Designing an antibody against a bacterial helix-turn-helix protein

The binder covers a surface of helices and loops on a bacterial HTH cro/C1-type domain-containing protein, taking in part of its lysine-rich N-terminus and a central stretch of mixed polar and hydrophobic residues. All structures and binding effects here are computed, not measured, and may be mistaken.

Target sequence: MKKVKQKMIPNSLRKCRRARGLTQKEVAHILGLNTTGLISRWENGVCFPNPLTIIKLAILYRTMADGLFIDLRRSLKDEIHKAEKKLLRKKANYQND

Starting antibody Fv: VH: EVQLVESGGGLVQPGGSLRLSCAASGFTIRDYVMHWVRQAPGKGLEWVGLINPARDYIIYDPKFQDRATISADNSKNTAYLQMNSLRAEDTAVYYCARQYYDYLDYWGQGTLVTVSS VL: DIQMTQSPSSLSASVGDRVTITCRASRDSLSFLNWYQQKPGKAPKVLIYYNNMLAEGVPSRFSGSGSGTDYTLTISSLQPEDFATYYCLQPGGKSDTFGQGTKVEIK

Predicted complex (target, then binder):
């Protein structure tokens, strides 16, 4: 399996859709879209669904919202944990003063 | 430091062809979605197309579908826009831009294409 | 595909004025709208992404709002360096669509 290093929008949208046995056309219909083009663009990481649409897709695909973007979640984990550690050090320093 | 430099513009006869280059530095082009956007003199921005090299995914505005080809060469860290069957209305500054998440965070300076007889 | 109507096409305002620019889409893209600023002779730069998030280095006098089909860029107190043309951008099924642009001139 090839790993691709991505600064784009990594996602599991196609995987989750296919696991539900849904075509892009069926998803487009449910979302009120008249073409599949946006679904294809989201799945290929060239644009983001907005938060409301992410929740709708999670419901449709029977998963949690961050499950649709699990690789994105992993890539941001270290960034957020580093920022949190920095904050906790700052709070400890204020308490010592 | 991220930079994008377009080149390959110039004067072209109607019906002619051009290949525009977008040389990238400060990042690896294969890791990013790249866009081409043009602007006719005194006019607004017009989207031409994009390439996601990681998924071999290329899309064009339908008005360019039959005569534009977008590609990338990882060994040269360069994206390309080939335009054929050029018309006077294709006269524009052509920009390349890097996509970060869903927005275009860095743009080149543009290269002017002039199509006149 | 999605049609973007941006208004006004141009405006003149004084330093300190509140400026409002709107973009209306022919349909909801179910995605985000982004705003770009272009100064004369320069390439555009991102101003606002995800409808309302300020890009790095953008002054807090800029704000974005809206969802669905109606979006607004606001400059709360216009400065001389804000003389530029502003564009919204939104994805559609087949293409990305820019608004026509709004040229902001300082009186």
């Amino acid at each position: 399996m090839k790993k691709v290093k991505q600064k784009m929008i990594p996602n599991s949208l196609r995987k989750c859709r296919r696991a539900r046995g849904l075509t892009q056309k069926e998803v487009a219909h449910i979302l009120g879209l008249n073409t599949t083009g946006l679904i294809s663009r989201w799945e290929n990481g060239v644009c983001f669904p907005n938060p409301l649409t992410i929740i709708k897709l999670a419901i449709l695909y029977r998963t949690m919202a961050d499950g649709l973007f699990i690789d994105l979640r992993r890539s941001l984990k270290d960034e957020i944990h580093k920022a949190e550690k920095k904050l906790l050090r700052k709070k400890a320093n204020y308490q010592n003063d | 430091e991220v930079q994008l430099v377009e080149s390959g513009g110039g004067l072209v006869q109607p019906g002619g062809s051009l290949r525009l280059s977008c040389a990238a530095s400060g990042f690896t082009i294969r890791d990013y979605v790249m866009h081409w956007v043009r602007q006719a003199p005194g006019k607004g921005l017009e989207w031409v197309g994009l390439i996601n090299p990681a998924r071999d995914y290329i899309i064009y505005d339908p008005k360019f579908q039959d005569r534009a080809t977008i590609s990338a060469d990882n060994s040269k860290n360069t994206a390309y826009l080939q335009m054929n069957s050029l018309r006077a209305e294709d006269t524009a500054v052509y920009y390349c831009a890097r996509q970060y998440y869903d927005y275009l965070d860095y743009w080149g300076q543009g290269t002017l294409v002039t199509v006149s007889s | 595909d999605i049609q973007m109507t941006q208004s006004p096409s141009s405006l003149s305002a004084s330093v300190g004025d509140r400026v409002t620019i709107t973009c209306r889409a022919s349909r909801d893209s179910l995605s985000f709208l982004n705003w770009y600023q272009q100064k004369p002779g320069k390439a555009p730069k991102v101003l606002i992404y995800y409808n309302n998030m300020l890009a790095e280095g953008v002054p807090s006098r800029f704000s974005g709002s809206g969802s669905g089909t109606d979006y607004t860029l606001t400059i709360s107190s216009l400065q001389p360096e804000d003389f530029a043309t502003y564009y919204c951008l939104q994805p559609g099924g087949k293409s990305d669509t820019f608004g026509q642009g709004t040229k902001v001139e300082i009186k």

HC and LC mark the binder's heavy and light chains, each numbered sequentially; residues without these labels belong to the target. Each candidate is built from and compared with the reference, the best design so far, which is initially the starting Fv.

1. Problem: What happens when HC Y101W, LC R27K and LC S31A are combined? Solution: The candidate underperforms in silico. In the reference, HC Tyr101 grazes Ile9 and Phe48, LC Arg27 grazes Asn34, and LC Ser31 hydrogen-bonds to Trp42 and, through its backbone, Asn50. Alanine lacks serine's hydroxyl, which may matter, but the candidate cannot be placed reliably and no substitution can be singled out.

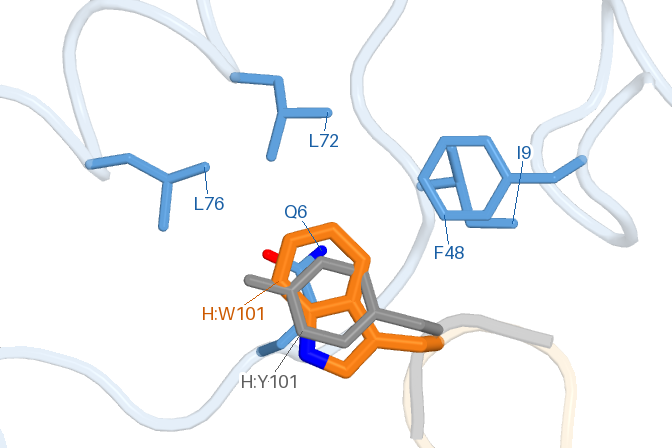
HC Y101W near Ile9 and Phe48, with the old side chain gray, the new one orange and target residues blue. These views use one predicted model apiece and draw its polar contacts as dashes; a bond that most other predictions lack is treated as absent in the text.

2. Problem: How does LC F32N, in CDR-L1, compare? Solution: Predicted affinity is essentially unchanged, so the reference stays. The phenylalanine ring rests against Phe48, Asn50 and Pro51. Asparagine keeps the Asn50 contact and hydrogen-bonds to the Phe48 backbone, perhaps making up for the lost packing.

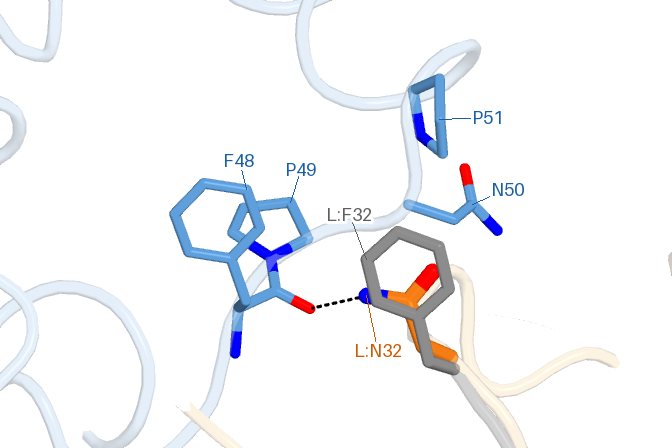
LC F32N beside Phe48, Asn50 and Pro51.

3. Problem: What do HC L50Q, Y57I and Y101R do together? Solution: They are expected to hurt. In the reference, HC Leu50 and HC Tyr57 both contact Val46, the tyrosine also meeting Asn44 and hydrogen-bonding to Ser40. Glutamine adds polarity beside a hydrophobic residue, and isoleucine cannot make the Ser40 bond. Without a dependable model of the complex, the share of each substitution is unknown.

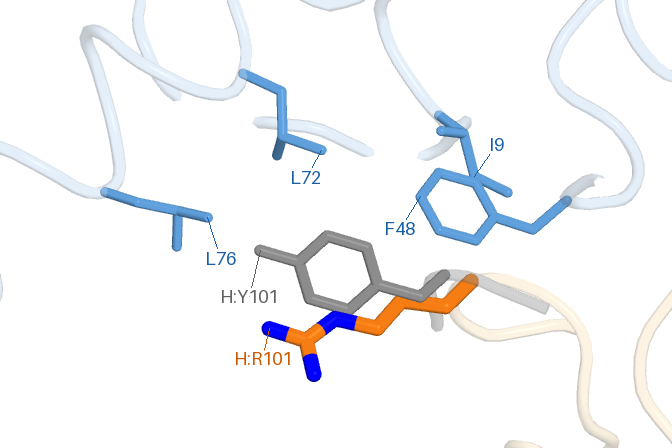
HC Y101R with Ile9, Phe48, Leu72 and Leu76.

4. Problem: What is the effect of HC A54T in CDR-H2? Solution: The candidate is level with the reference in silico and is not kept. Alanine and threonine both lie against Met8, so the extra bulk and hydroxyl seem to fit without finding a new partner.

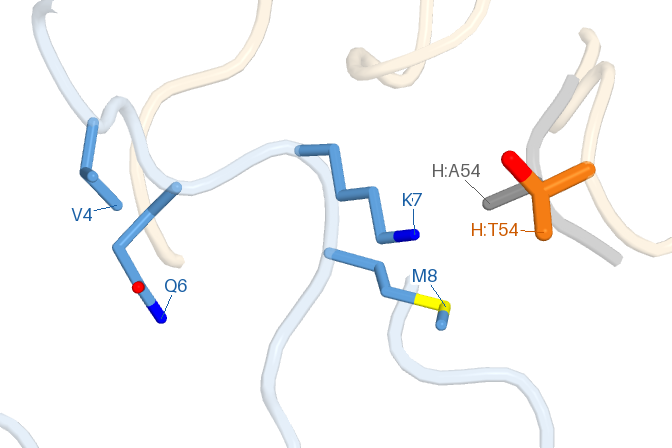
HC A54T next to Lys7 and Met8.

5. Problem: How does LC F32M fare? Solution: It is expected to reduce affinity. No trustworthy binding mode emerges to replace the ring's contacts with Phe48, Asn50 and Pro51. Flexible methionine offers neither a flat aromatic face nor asparagine's hydrogen-bonding amide, which may explain the difference.

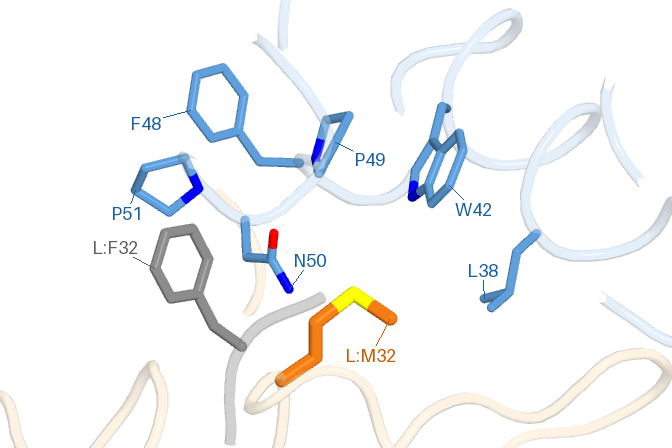
LC F32M among Phe48, Asn50 and Pro51.

6. Problem: What follows from HC R30S, HC Y57F and LC S31G? Solution: This candidate underperforms badly in silico. HC Arg30 only brushes Met8 in the reference, whereas HC Tyr57 and LC Ser31 hydrogen-bond to Ser40 and Trp42. Removing both hydroxyls is a plausible cause, though the three substitutions are inseparable here and the new contacts are uncertain.

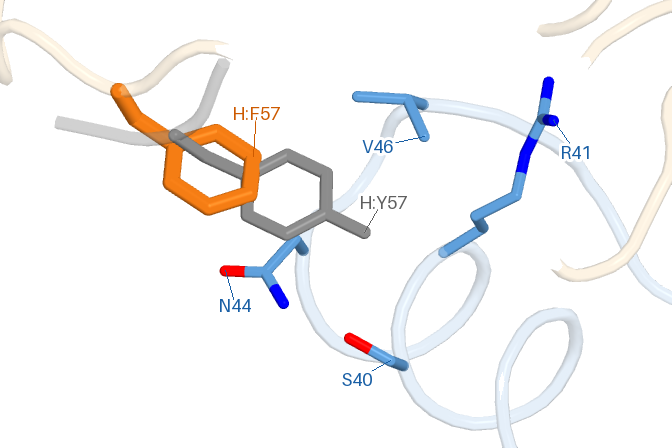
HC Y57F, overlaid on the reference's pose, with Ser40, Arg41, Asn44 and Val46.

7. Problem: What does HC I59V do? Solution: It is expected to make little difference, and the reference stands. Isoleucine leans on Arg41, while the shorter valine makes no lasting target contact. That packing therefore appears to contribute little.

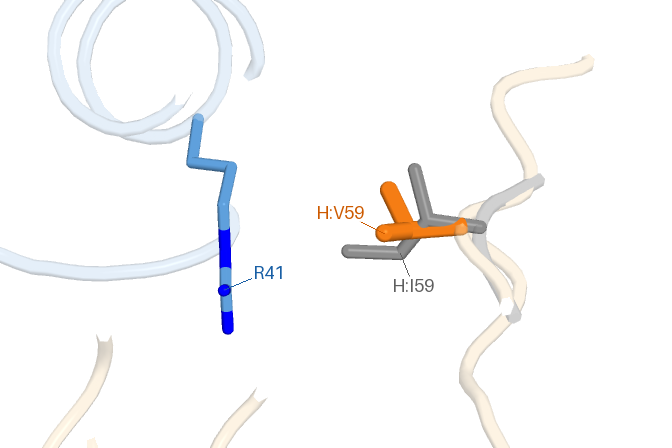
HC I59V near Arg41.

8. Problem: What comes of LC S29L in CDR-L1? Solution: A large drop in affinity is expected. The serine sits just within reach of Leu38 and Trp42, and the leucine version has no reliable placement. Although those neighbors are hydrophobic, a larger side chain may crowd them or distort the loop.

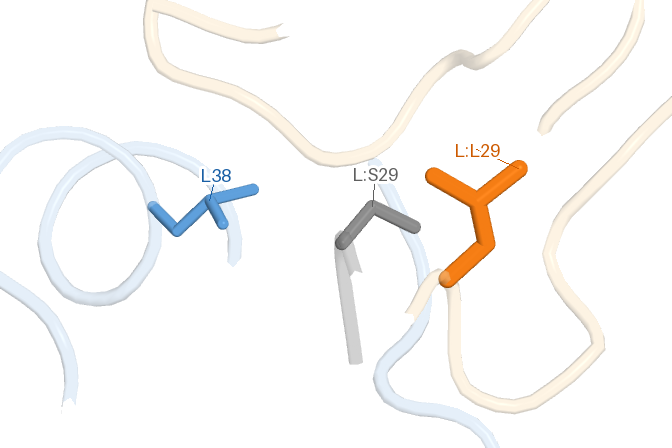
LC S29L, overlaid on the reference's pose, beside Leu38.

9. Problem: How do HC D31F, HC Y101D and LC G92P perform together? Solution: They underperform in silico. In the reference, HC Asp31 contacts Lys7 and the LC Gly92 backbone hydrogen-bonds to Arg41. The substitutions remove a negative charge beside lysine, add one near hydrophobic Ile9 and Phe48, and stiffen CDR-L3. Any could be responsible, and the predicted complex is too uncertain to say.

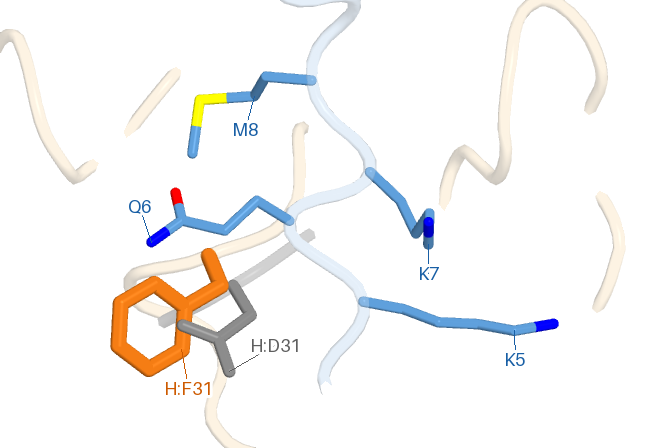
HC D31F alongside Lys5, Gln6, Lys7 and Met8.

10. Problem: What about HC Y57R alone? Solution: It is expected to hurt severely. Tyrosine combines a hydrogen bond to Ser40 with ring contacts to Asn44 and Val46. Arginine, which cannot be positioned with confidence, probably reproduces that geometry poorly and may be repelled by nearby Arg41.

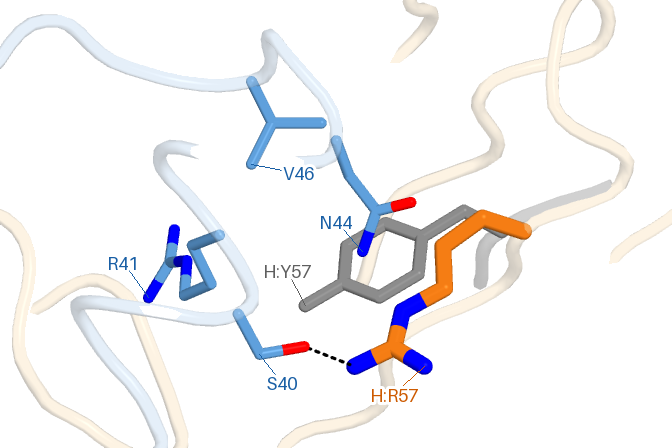
HC Y57R with Ser40, Arg41, Asn44 and Val46.

11. Problem: What does HC Y101R, in CDR-H3, do by itself? Solution: It is expected to enhance affinity and becomes the reference. Where tyrosine only skims Ile9 and Phe48, arginine settles against Gln6. Its long, flexible side chain seems better able to reach the N-terminal segment. The loss in candidate 3 thus probably involves the accompanying substitutions.

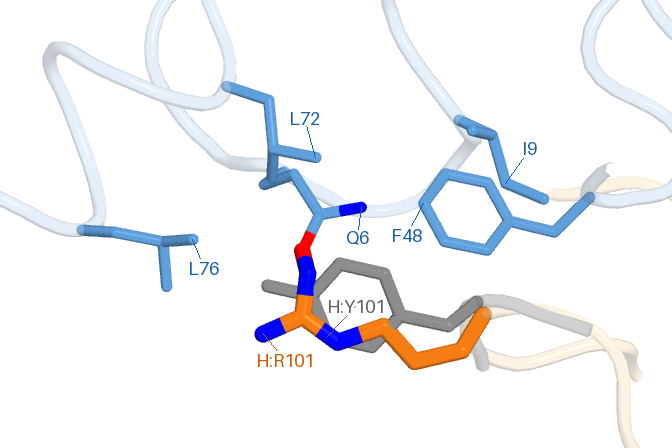
HC Y101R near Gln6, Ile9 and Phe48.

12. Problem: How does LC S31G behave on its own? Solution: It underperforms the new reference in silico. Glycine retains the backbone hydrogen bond to Asn50 but loses the bond to Trp42. The salt bridge between HC Asp31 and Lys7 also disappears, as does the contact of LC Pro91 with Leu38. The serine hydroxyl may help seat the wider interface.

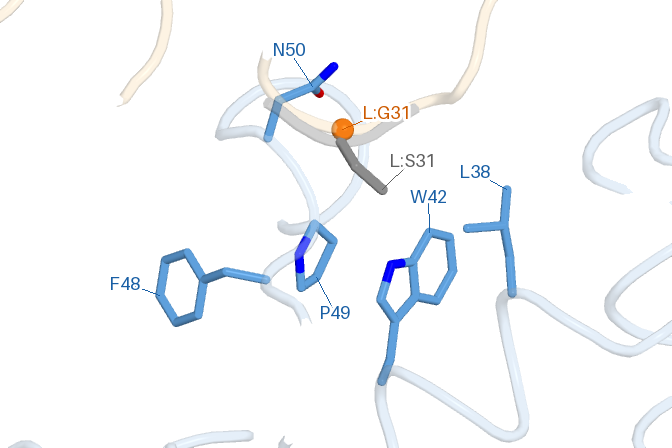
LC S31G with Leu38, Trp42 and Asn50.

13. Problem: What results from LC L30I? Solution: Affinity is expected to fall. Leucine nestles among Leu31, Leu33, Trp42 and Thr53, with backbone hydrogen bonds to Asn50 and Thr53. Isoleucine keeps Leu33, Trp42 and Asn50 but loses Leu31 and Thr53. Elsewhere, LC Ser31 loses its Asn50 bond and HC Tyr57 gains contact with Arg41. Branching closer to the backbone apparently fills this pocket less well.

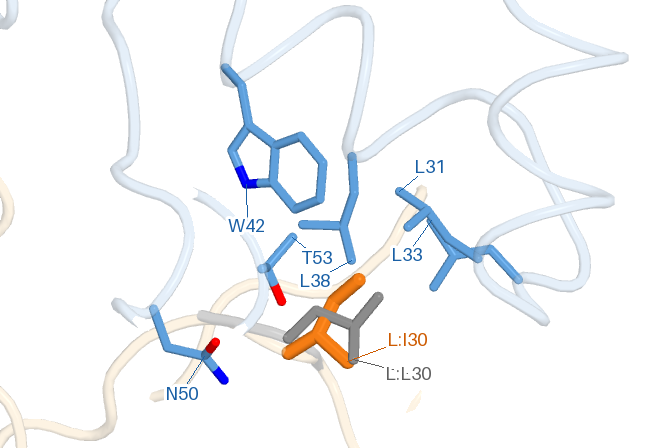
LC L30I among Leu31, Leu33, Trp42, Asn50 and Thr53.

14. Problem: What does HC Q99N change? Solution: It outperforms the reference in silico and replaces it. Both amides hydrogen-bond to the Val46 backbone, but with asparagine, HC Arg101 gains contact with Ile9, and HC Asp102 meets Cys47 and bonds to the Phe48 backbone. The shorter side chain may draw CDR-H3 closer, outweighing the loss of the salt bridge between HC Asp31 and Lys7.

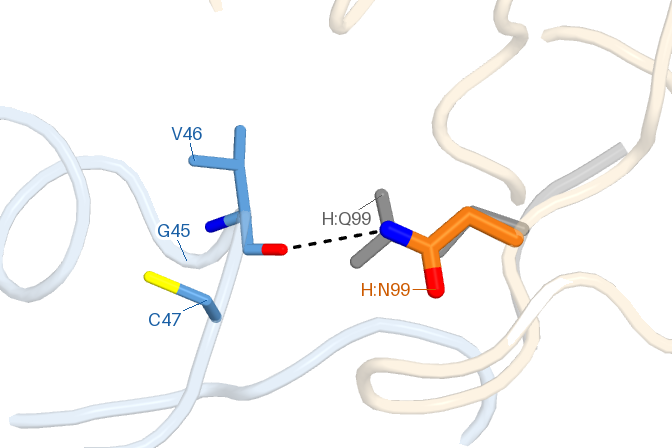
HC Q99N beside Gly45, Val46 and Cys47.

15. Problem: How do HC R30S, HC N52A and LC N52I work together? Solution: They are expected to help, and all three are carried forward. HC residue 30 trades a faint contact with Met8 for one with Lys5. HC Ala52 only skims Met8 and Val46, giving up asparagine's Met8 packing and bond to the Asn44 backbone. LC residue 52 has no persistent target contact either way. Meanwhile HC Ala54 gains Lys5, HC Arg55 contacts Lys2 and bonds to its backbone, and LC Ser31 loses its Asn50 bond. Smaller side chains may make room for the target's N-terminus, but no single substitution can be credited.

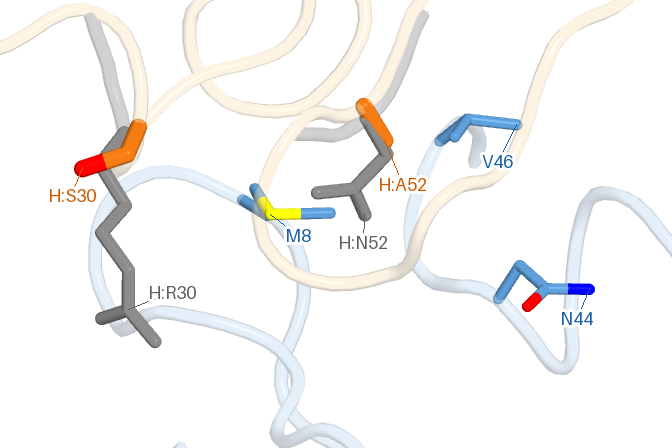
HC N52A and HC R30S, with Met8, Asn44 and Val46.

16. Problem: What is the effect of HC R101Q, LC R27L and LC F32M? Solution: The set is expected to reduce affinity sharply. HC Gln101 keeps the backbone bond with Lys7 and contact with Ile9, but loses arginine's Met8 packing and bonds to the Gln6 and Met8 backbones. LC Leu27 loses Asn34, and LC Met32 retains Asn50 and Pro51 but not Phe48. The contacts of HC Ala54 with Lys5 and HC Arg55 with Lys2 vanish too. Several losses probably add up.

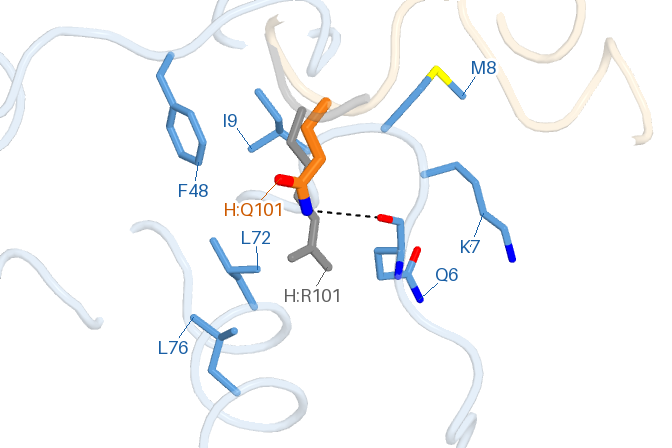
HC R101Q with Gln6, Lys7, Met8 and Ile9.

Candidate 15 is the best overall. It carries HC R30S, N52A, Q99N and Y101R plus LC N52I, far outperforms the starting Fv in silico, and has a confidently predicted interface.

Final sequence: VH: EVQLVESGGGLVQPGGSLRLSCAASGFTISDYVMHWVRQAPGKGLEWVGLIAPARDYIIYDPKFQDRATISADNSKNTAYLQMNSLRAEDTAVYYCARNYRDYLDYWGQGTLVTVSS VL: DIQMTQSPSSLSASVGDRVTITCRASRDSLSFLNWYQQKPGKAPKVLIYYNIMLAEGVPSRFSGSGSGTDYTLTISSLQPEDFATYYCLQPGGKSDTFGQGTKVEIK

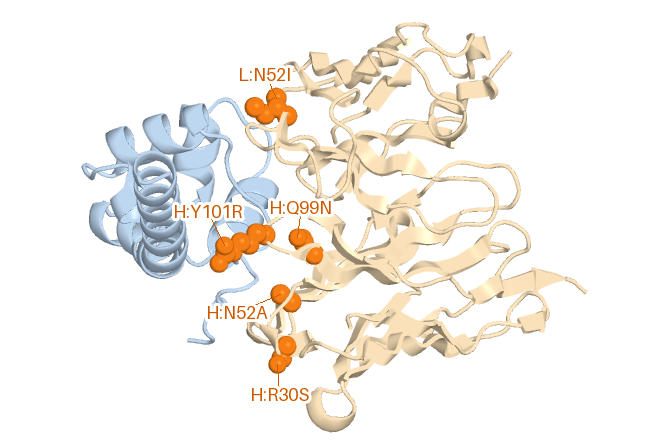
The final complex, with the target pale blue, the binder pale orange and side chains that differ from the start as orange spheres.

For this target, the predictions favor a binder that holds both the central stretch and the N-terminus. Centrally, they favor leucine at LC 30 for the hydrophobic pocket around Trp42, with hydroxyl-bearing LC Ser31 and HC Tyr57 bonding to Trp42 and Ser40. LC 32 takes an aromatic ring or a short amide beside Phe48, and HC 99 a short amide facing the Val46 backbone. LC Asp96 forms a salt bridge with Arg41 in both the starting and final models, though it is never varied. Toward the N-terminus, the predictions favor arginine at HC 101, bonding to the Gln6 and Met8 backbones, and possibly small residues at HC 30 and 52. They argue against leucine's bulk at LC 29, isoleucine at LC 30, glycine at LC 31, methionine at LC 32 and arginine at HC 57.